The target was a DUF1795 domain-containing protein from Mucilaginibacter. Its binding site spanned a set of β-strands bearing both hydrophobic and charged side chains, together with adjoining loops and part of a helix.

Target sequence: MFNLFRKKQIPLITHQYKNLIIALPAHWQYESEGEDQEACFDPKSKSTLRFNIIGAIPPDGISEDENLKLLIADLPYATTVHGNLLAGPAYKESEDNGTKITLITWRLIKPEKTMAVITYAVLSAEKDSTSEKEILTLIRTSLLNAQLT

Starting minibinder, 71 residues: MSRSSDPDDPLYRVAAKLNKLRRLVVEIGEYFPSGEVNKILIRVIDSAKDEEEFEAIAELLEELLRRARER

Predicted complex (target, then binder):
């Protein structure tokens, strides 16, 4: 047995926000940002994971399948452990006073009910660092195991 | 323990503007609870590159919300 690239196990804690259940590192801080958004972050980092939940009910005359295609919006997607769909990541570059920022967004979809929109904000100069790549892998893993009930 | 303790932090400022836009989408969704509307609004938000575009999109969403409430 062996694993030359085995990662250390990071303790996780489960959070619930509305119908979203998600496990994130226990040493991250979790806070509400008003009535409609949550934030979770490593206090040693400026990078922040944010998420909120919006409606995903099809309008009259739109089938469930047509609505789902609209929600996926041509993003790569996968079925999660609990049968939801995880679309993304989508990358967007932004800027504030000359500082370049990368926003990385996923959509966790429960058809005909809700969609969680999850965004990770990171300095563009740091987005390809080893530590940020490890965090992105961890976030994707947490999202694949998350649940919209 | 609020991350908003440094209003000059560029990561916070971009995230706060994005948060404002997403709150407007949530409020608009109460009047138009449709995946098509949500897709359009999220794409508009995701197109914003800078502070000027964030403000222009915010004005658009605020106007849409105002008209939805007047229906």
């Amino acid at each position: 047995m062996f694993n030359l690239f085995r990662k250390k196990q990071i303790p996780l804690i489960t959070h619930q926000y509305k119908n979203l259940i998600i496990a994130l590192p226990a040493h991250w801080q979790y806070e509400s940002e008003g009535e409609d958004q949550e934030a979770c972050f490593d206090p040693k980092s400026k990078s922040t994971l944010r998420f909120n939940i919006i409606g995903a009910i099809p309008p009259d005359g739109i089938s469930e399948d047509e609505n789902l295609k609209l929600l996926i919006a041509d993003l790569p997607y996968a079925t999660t452990v609990h049968g939801n769909l995880l679309a993304g990541p989508a990358y967007k570059e932004s800027e504030d006073n000359g500082t370049k920022i990368t926003l990385i967004t996923w959509r966790l979809i429960k058809p005909e009910k809700t969609m969680a929109v999850i965004t990770y904000a990171v300095l563009s100069a740091e987005k390809d660092s080893t530590s940020e790549k490890e965090i992105l892998t961890l976030i994707r893993t947490s999202l694949l195991n998350a649940q919209l009930t | 323990m609020s991350r908003s303790s440094d209003p000059d932090d560029p990561l916070y400022r971009v995230a706060a503007k994005l948060n404002k836009l997403r709150r407007l989408v949530v409020e608009i969704g109460e009047y138009f609870p449709s995946g098509e509307v949500n897709k359009i609004l999220i794409r508009v938000i995701d197109s914003a590159k800078d502070e000027e575009e964030f403000e222009a999109i915010a004005e658009l969403l605020e106007e849409l919300l105002r008209r939805a409430r007047e229906r």

All structures and effects described here came from computational prediction, and real binding may differ. Each design was compared with the parent sequence, meaning the best one up to that point, and changes were carried forward only where stated.

## Design 1: S34E

S34E was predicted to be harmless. In a binder loop, serine had only grazed target I57 and P59. Glutamate lay against target G55 and I57, but this closer contact brought no evident benefit.

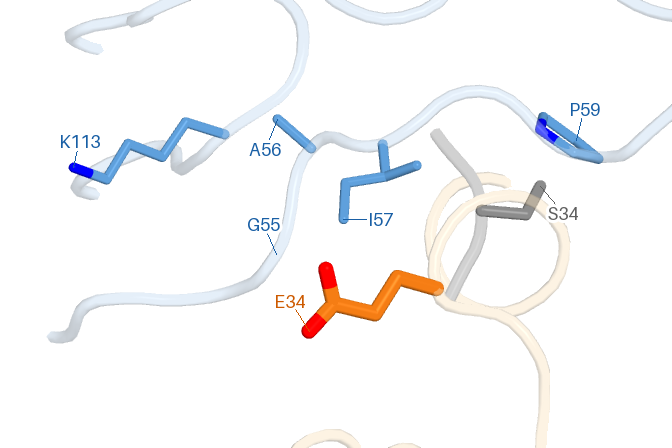
S34E near target G55, I57 and P59, with the old side chain gray, the new one orange and target residues blue. These views use one predicted model apiece and draw its polar contacts as dashes; the text goes by what most predictions agree on, which may be fewer bonds.

## Design 2: D9M

Predicted binding was weaker with D9M. The aspartate, just ahead of binder helix 1, had brushed target K46, and the variant could not be placed reliably. Its negative charge may have complemented the lysine or stabilized the start of the helix.

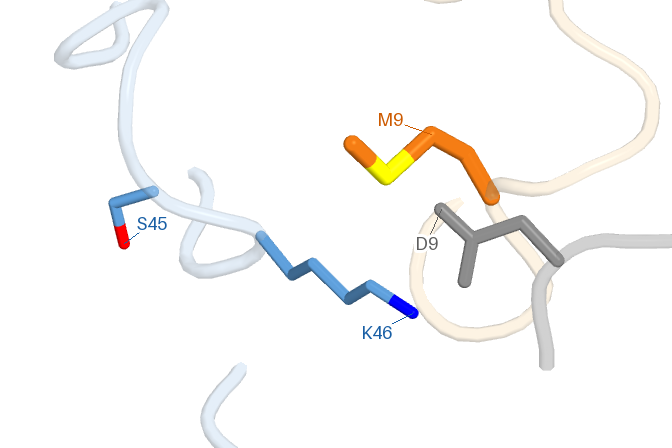
D9M beside target S45 and K46.

## Design 3: R22H

R22H left predicted affinity about the same. From helix 1, arginine had rested against target N52 and hydrogen-bonded to T119. Histidine met target V117 instead, which may have compensated. Elsewhere, binder F54 reached target K92, while binder R13 and K17 lost contacts with target D96.

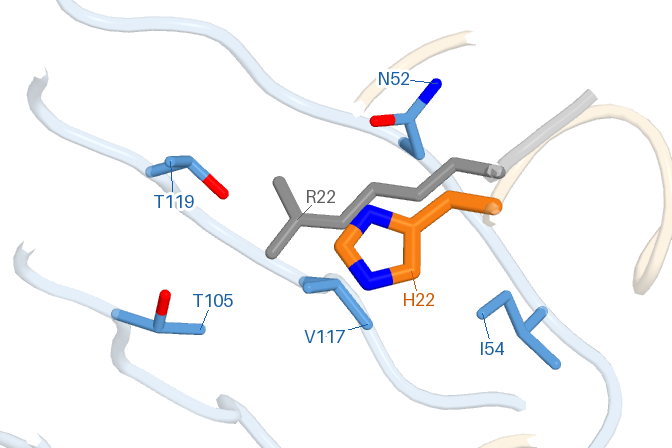
R22H among target N52, V117 and T119.

## Design 4: P10V

Predicted affinity fell sharply with P10V. Proline had fitted against target D96 and T99, and valine left the binding mode uncertain. Proline suits the first turn of a helix, where a β-branched residue may have disturbed the local geometry.

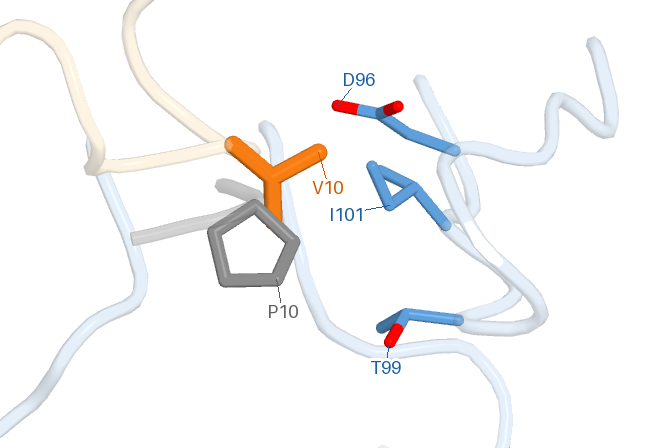
P10V near target D96, T99 and I101.

## Design 5: P10G

P10G was expected to hurt badly. Glycine removed the ring that met target D96 and T99, and no dependable complex emerged. Since both a branched and a flexible replacement fared poorly, proline's particular shape and rigidity probably mattered.

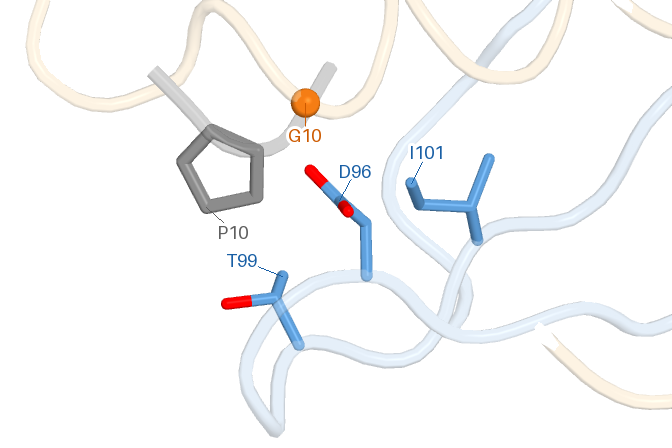
P10G near target D96, T99 and I101.

## Design 6: L11A, V14W and D46Y

The combination of L11A, V14W and D46Y was inferior by the score. Binder L11 and V14 had covered a hydrophobic patch including target I101, L103 and L123, while binder D46 had lightly touched target K92 and R107. The variant's placement was uncertain. A cavity from alanine or crowding from tryptophan was plausible, but the changes could not be judged separately.

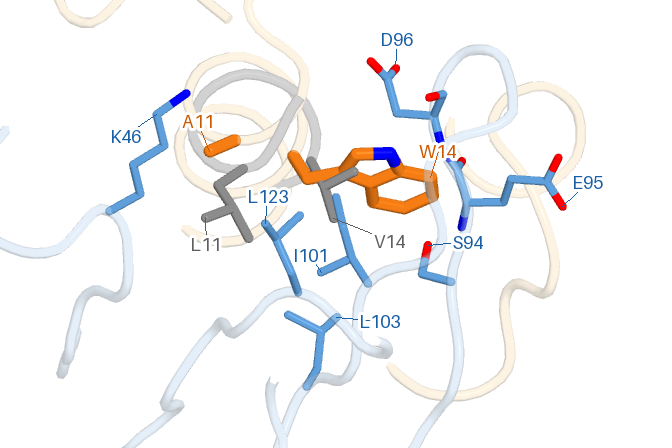
L11A and V14W laid onto the parent's pose, near target I101, L103 and L123.

## Design 7: S34Y

S34Y made no appreciable difference to predicted binding. Tyrosine skimmed target I57 and P59 just as serine had, so its aromatic ring apparently found little extra surface to cover.

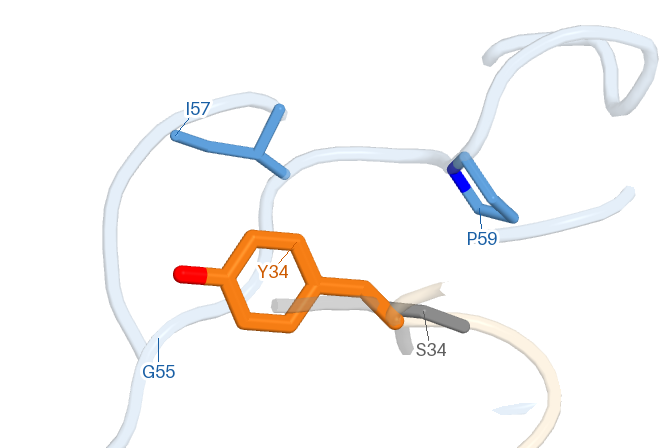
S34Y beside target G55, I57 and P59.

## Design 8: M1Q, D9Y and R13M

Together, M1Q, D9Y and R13M were predicted to be harmful. Binder M1 and D9 had made only marginal contacts, whereas R13 had formed a salt bridge with target D96, which methionine cannot do. No reliable arrangement was found. Losing either charged residue could have contributed, and an effect of M1Q was not excluded.

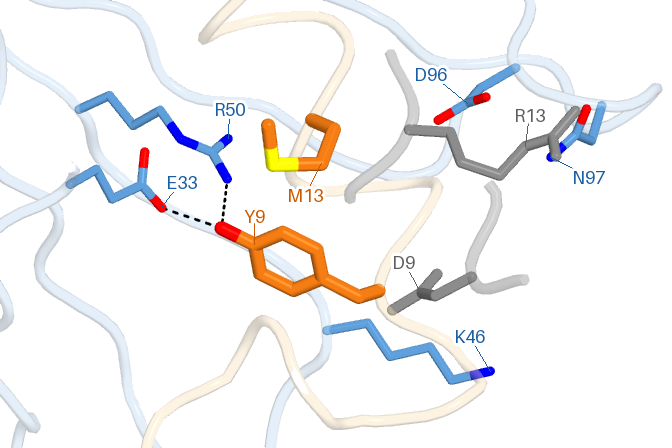
R13M and D9Y with target K46, D96 and N97.

## Design 9: R22S

With R22S, predicted affinity fell. Serine was probably too short to replace arginine against target N52 and T119, although the complex was too uncertain to confirm this. The tolerance of histidine suggested that this position needed bulk more than arginine specifically.

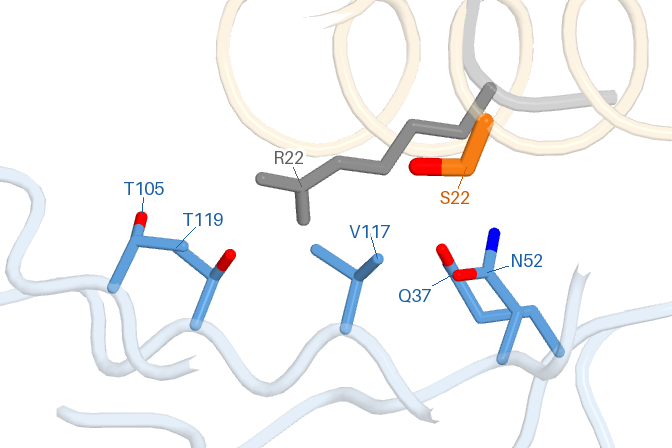
R22S laid onto the parent's pose, near target N52, V117 and T119.

## Design 10: R3W

R3W was expected to hurt. Near the binder's N-terminus, arginine had lain against target F41 and hydrogen-bonded to T48 and the backbone of S45, K46 and S47. Tryptophan cannot reproduce that array of donors, a likely reason the variant lacked a well-defined binding mode.

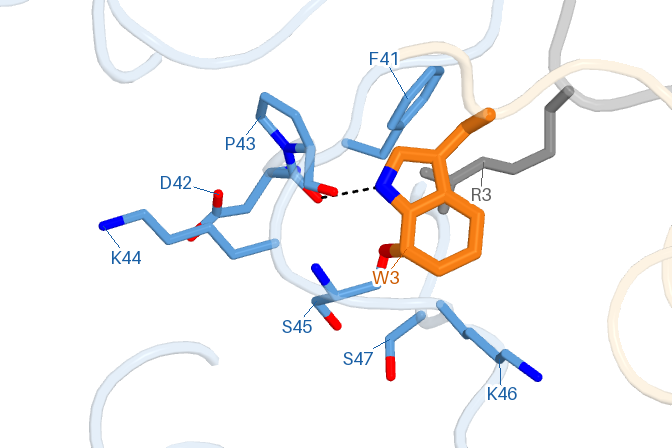
R3W beside target F41, S45, K46 and S47.

## Design 11: L11A

L11A alone weakened predicted binding. Leucine had nestled among target K46, I101, A121, V122 and L123, and the alanine variant could not be positioned with confidence. The largely hydrophobic pocket was probably underfilled. This change could account for the loss in design 6, leaving the effects of V14W and D46Y unresolved.

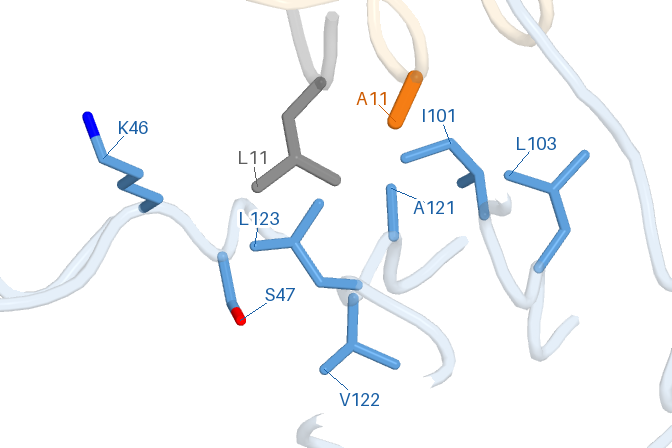
L11A among target K46, I101, A121, V122 and L123.

## Design 12: N38W

Predicted binding was much stronger with N38W. In binder helix 2, asparagine had scarcely reached target I54. Tryptophan spread across target A56, I57, P58, P59 and I62 and hydrogen-bonded to N67. Its indole likely suited this site by covering a nonpolar loop while still offering a polar NH. Binder S4 also gained hydrogen bonds to target E33 and R50, and binder R22 met target I54. This design became the parent sequence.

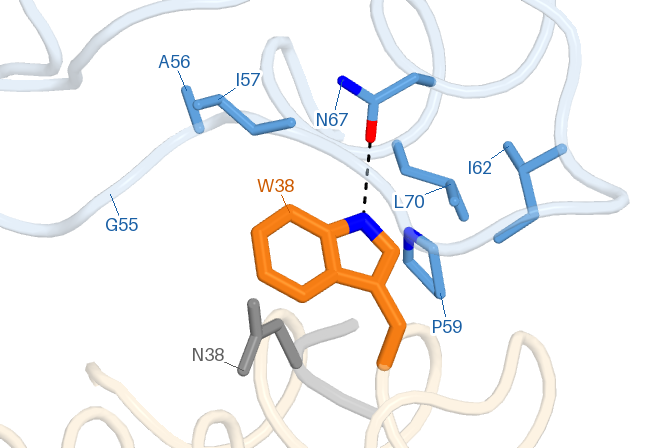
N38W near target A56, I57, P59, I62 and N67, with the old binder laid onto the new pose.

## Design 13: D9H

D9H was inferior to the new parent sequence by the score. Histidine made fuller contact with target K46 than aspartate had, and the backbone of binder R3 bonded to target E31. However, binder S4 lost hydrogen bonds to target E31, E33 and R50. As with the other replacements at position 9, the loss of aspartate's charge or structural role may have been costly.

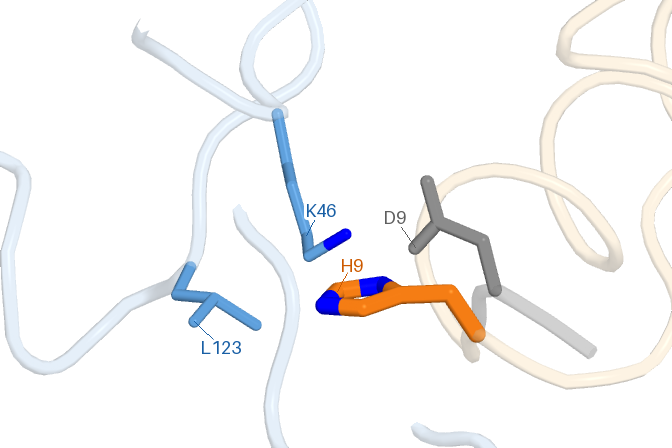
D9H near target K46 and L123.

## Design 14: R3E

R3E was predicted to be harmful. Arginine had engaged target F41, T48 and the backbone of S45 and S47, whereas glutamate held no consistent contact. A carboxylate cannot donate hydrogen bonds to backbone carbonyls, which probably loosened the N-terminal segment. Binder S2 and S4 also lost hydrogen bonds, and new contacts with target F41 and I62 apparently did not compensate.

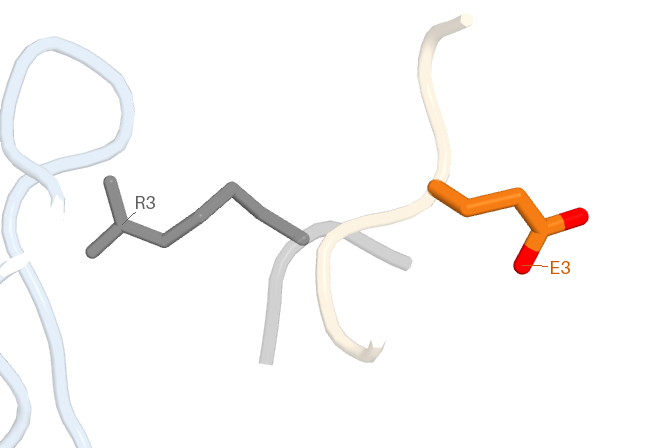
R3E, with the old binder laid onto the new pose and no target residue close enough to draw.

## Design 15: S4R, K17R and G29Q

Predicted affinity rose when S4R, K17R and G29Q were combined. Binder S4 had bonded to target E31, E33 and R50. The new R4 kept the bond to R50 and took over the site held by binder R3, lying against target F41 and K46 and hydrogen-bonding to T48 and the backbone of S45 and S47.

Binder R17 preserved lysine's salt bridge with target D96 and added a hydrogen bond to the E95 backbone, as its branched donor group allows. Binder Q29 grazed target G55 and I57, where glycine had made no lasting contact. Elsewhere, binder S5 bonded to target E33, and binder P33 and G35 formed backbone hydrogen bonds with target D60. No single change could be credited, and all three entered the parent sequence.

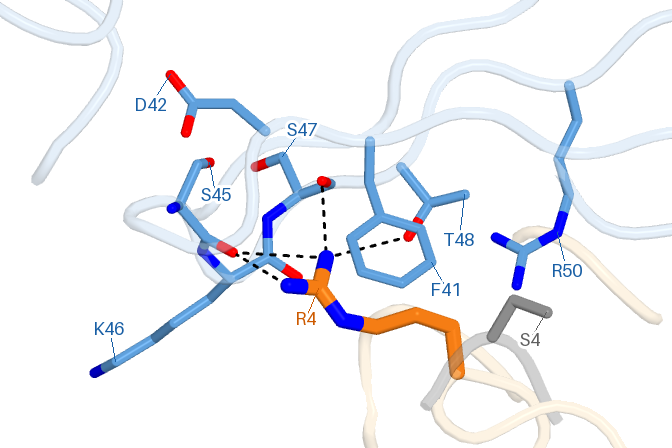
S4R among target F41, S45, K46, S47, T48 and R50.

## Design 16: A48I

A48I was predicted to be neutral. Both alanine and isoleucine hydrogen-bonded to target S94 through the binder backbone, which probably made the side chain unimportant.

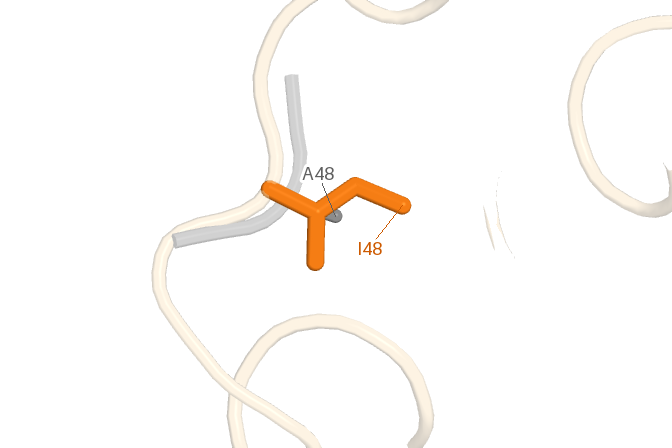
A48I, with no target residue close enough to draw.

## Design 17: S34G

S34G was superior by the score and was retained. Serine had lightly touched target P59 and D60, and glycine only brushed P59. Binder Q29 gained a hydrogen bond to the target G55 backbone, and binder W38 gained contact with target A56. The backbone bonds to target D60 were lost, as was the packing of binder R17 against target D96. Because glutamate and tyrosine had been neutral in an earlier parent sequence, glycine's backbone freedom may have let neighboring residues settle more favorably.

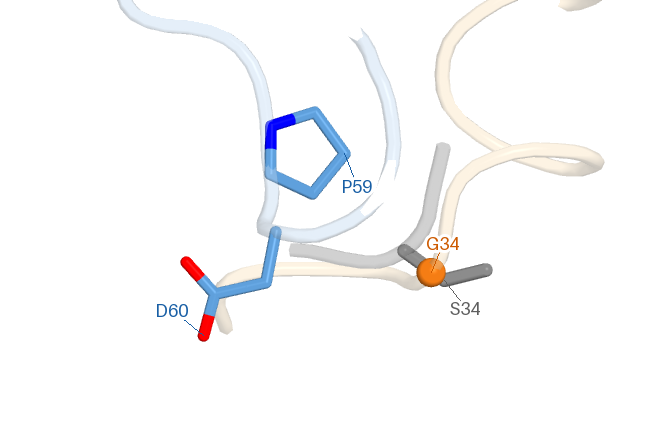
S34G beside target P59 and D60.

## The final design and the target's preferences

Design 17 ranked best overall. It carried S4R, K17R, G29Q, S34G and N38W, had a confidently modelled interface, and showed much stronger predicted binding than the start.

Final sequence: MSRRSDPDDPLYRVAARLNKLRRLVVEIQEYFPGGEVWKILIRVIDSAKDEEEFEAIAELLEELLRRARER

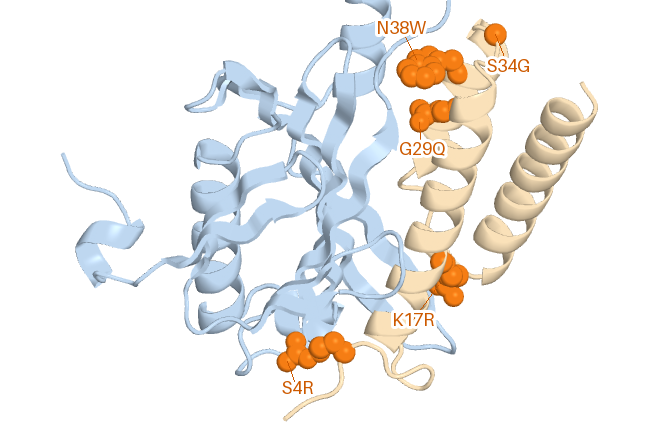
The final complex, with the target pale blue, the binder pale orange and side chains that differ from the start as orange spheres.

The predictions favored hydrophobic anchors in two regions: tryptophan at binder position 38 against the target loop from A56 to I62, and leucine at 11 in the pocket around target I101 and L123. They also favored an N-terminal arginine, at 3 or 4, donating hydrogen bonds to the target segment from S45 to T48. Basic residues at binder positions 13 and 17 paired with target D96, although neither was tested alone.

Around these anchors, the predictions favored aspartate at binder position 9, proline at 10, a sizeable side chain at 22 and glycine at 34. Larger side chains at 34 or 48 offered no predicted gain. The changes to avoid, by the same predictions, were shortening L11 or R22 to a small residue, replacing D9, exchanging the anchoring arginine for an aromatic or acidic residue and, above all, removing P10.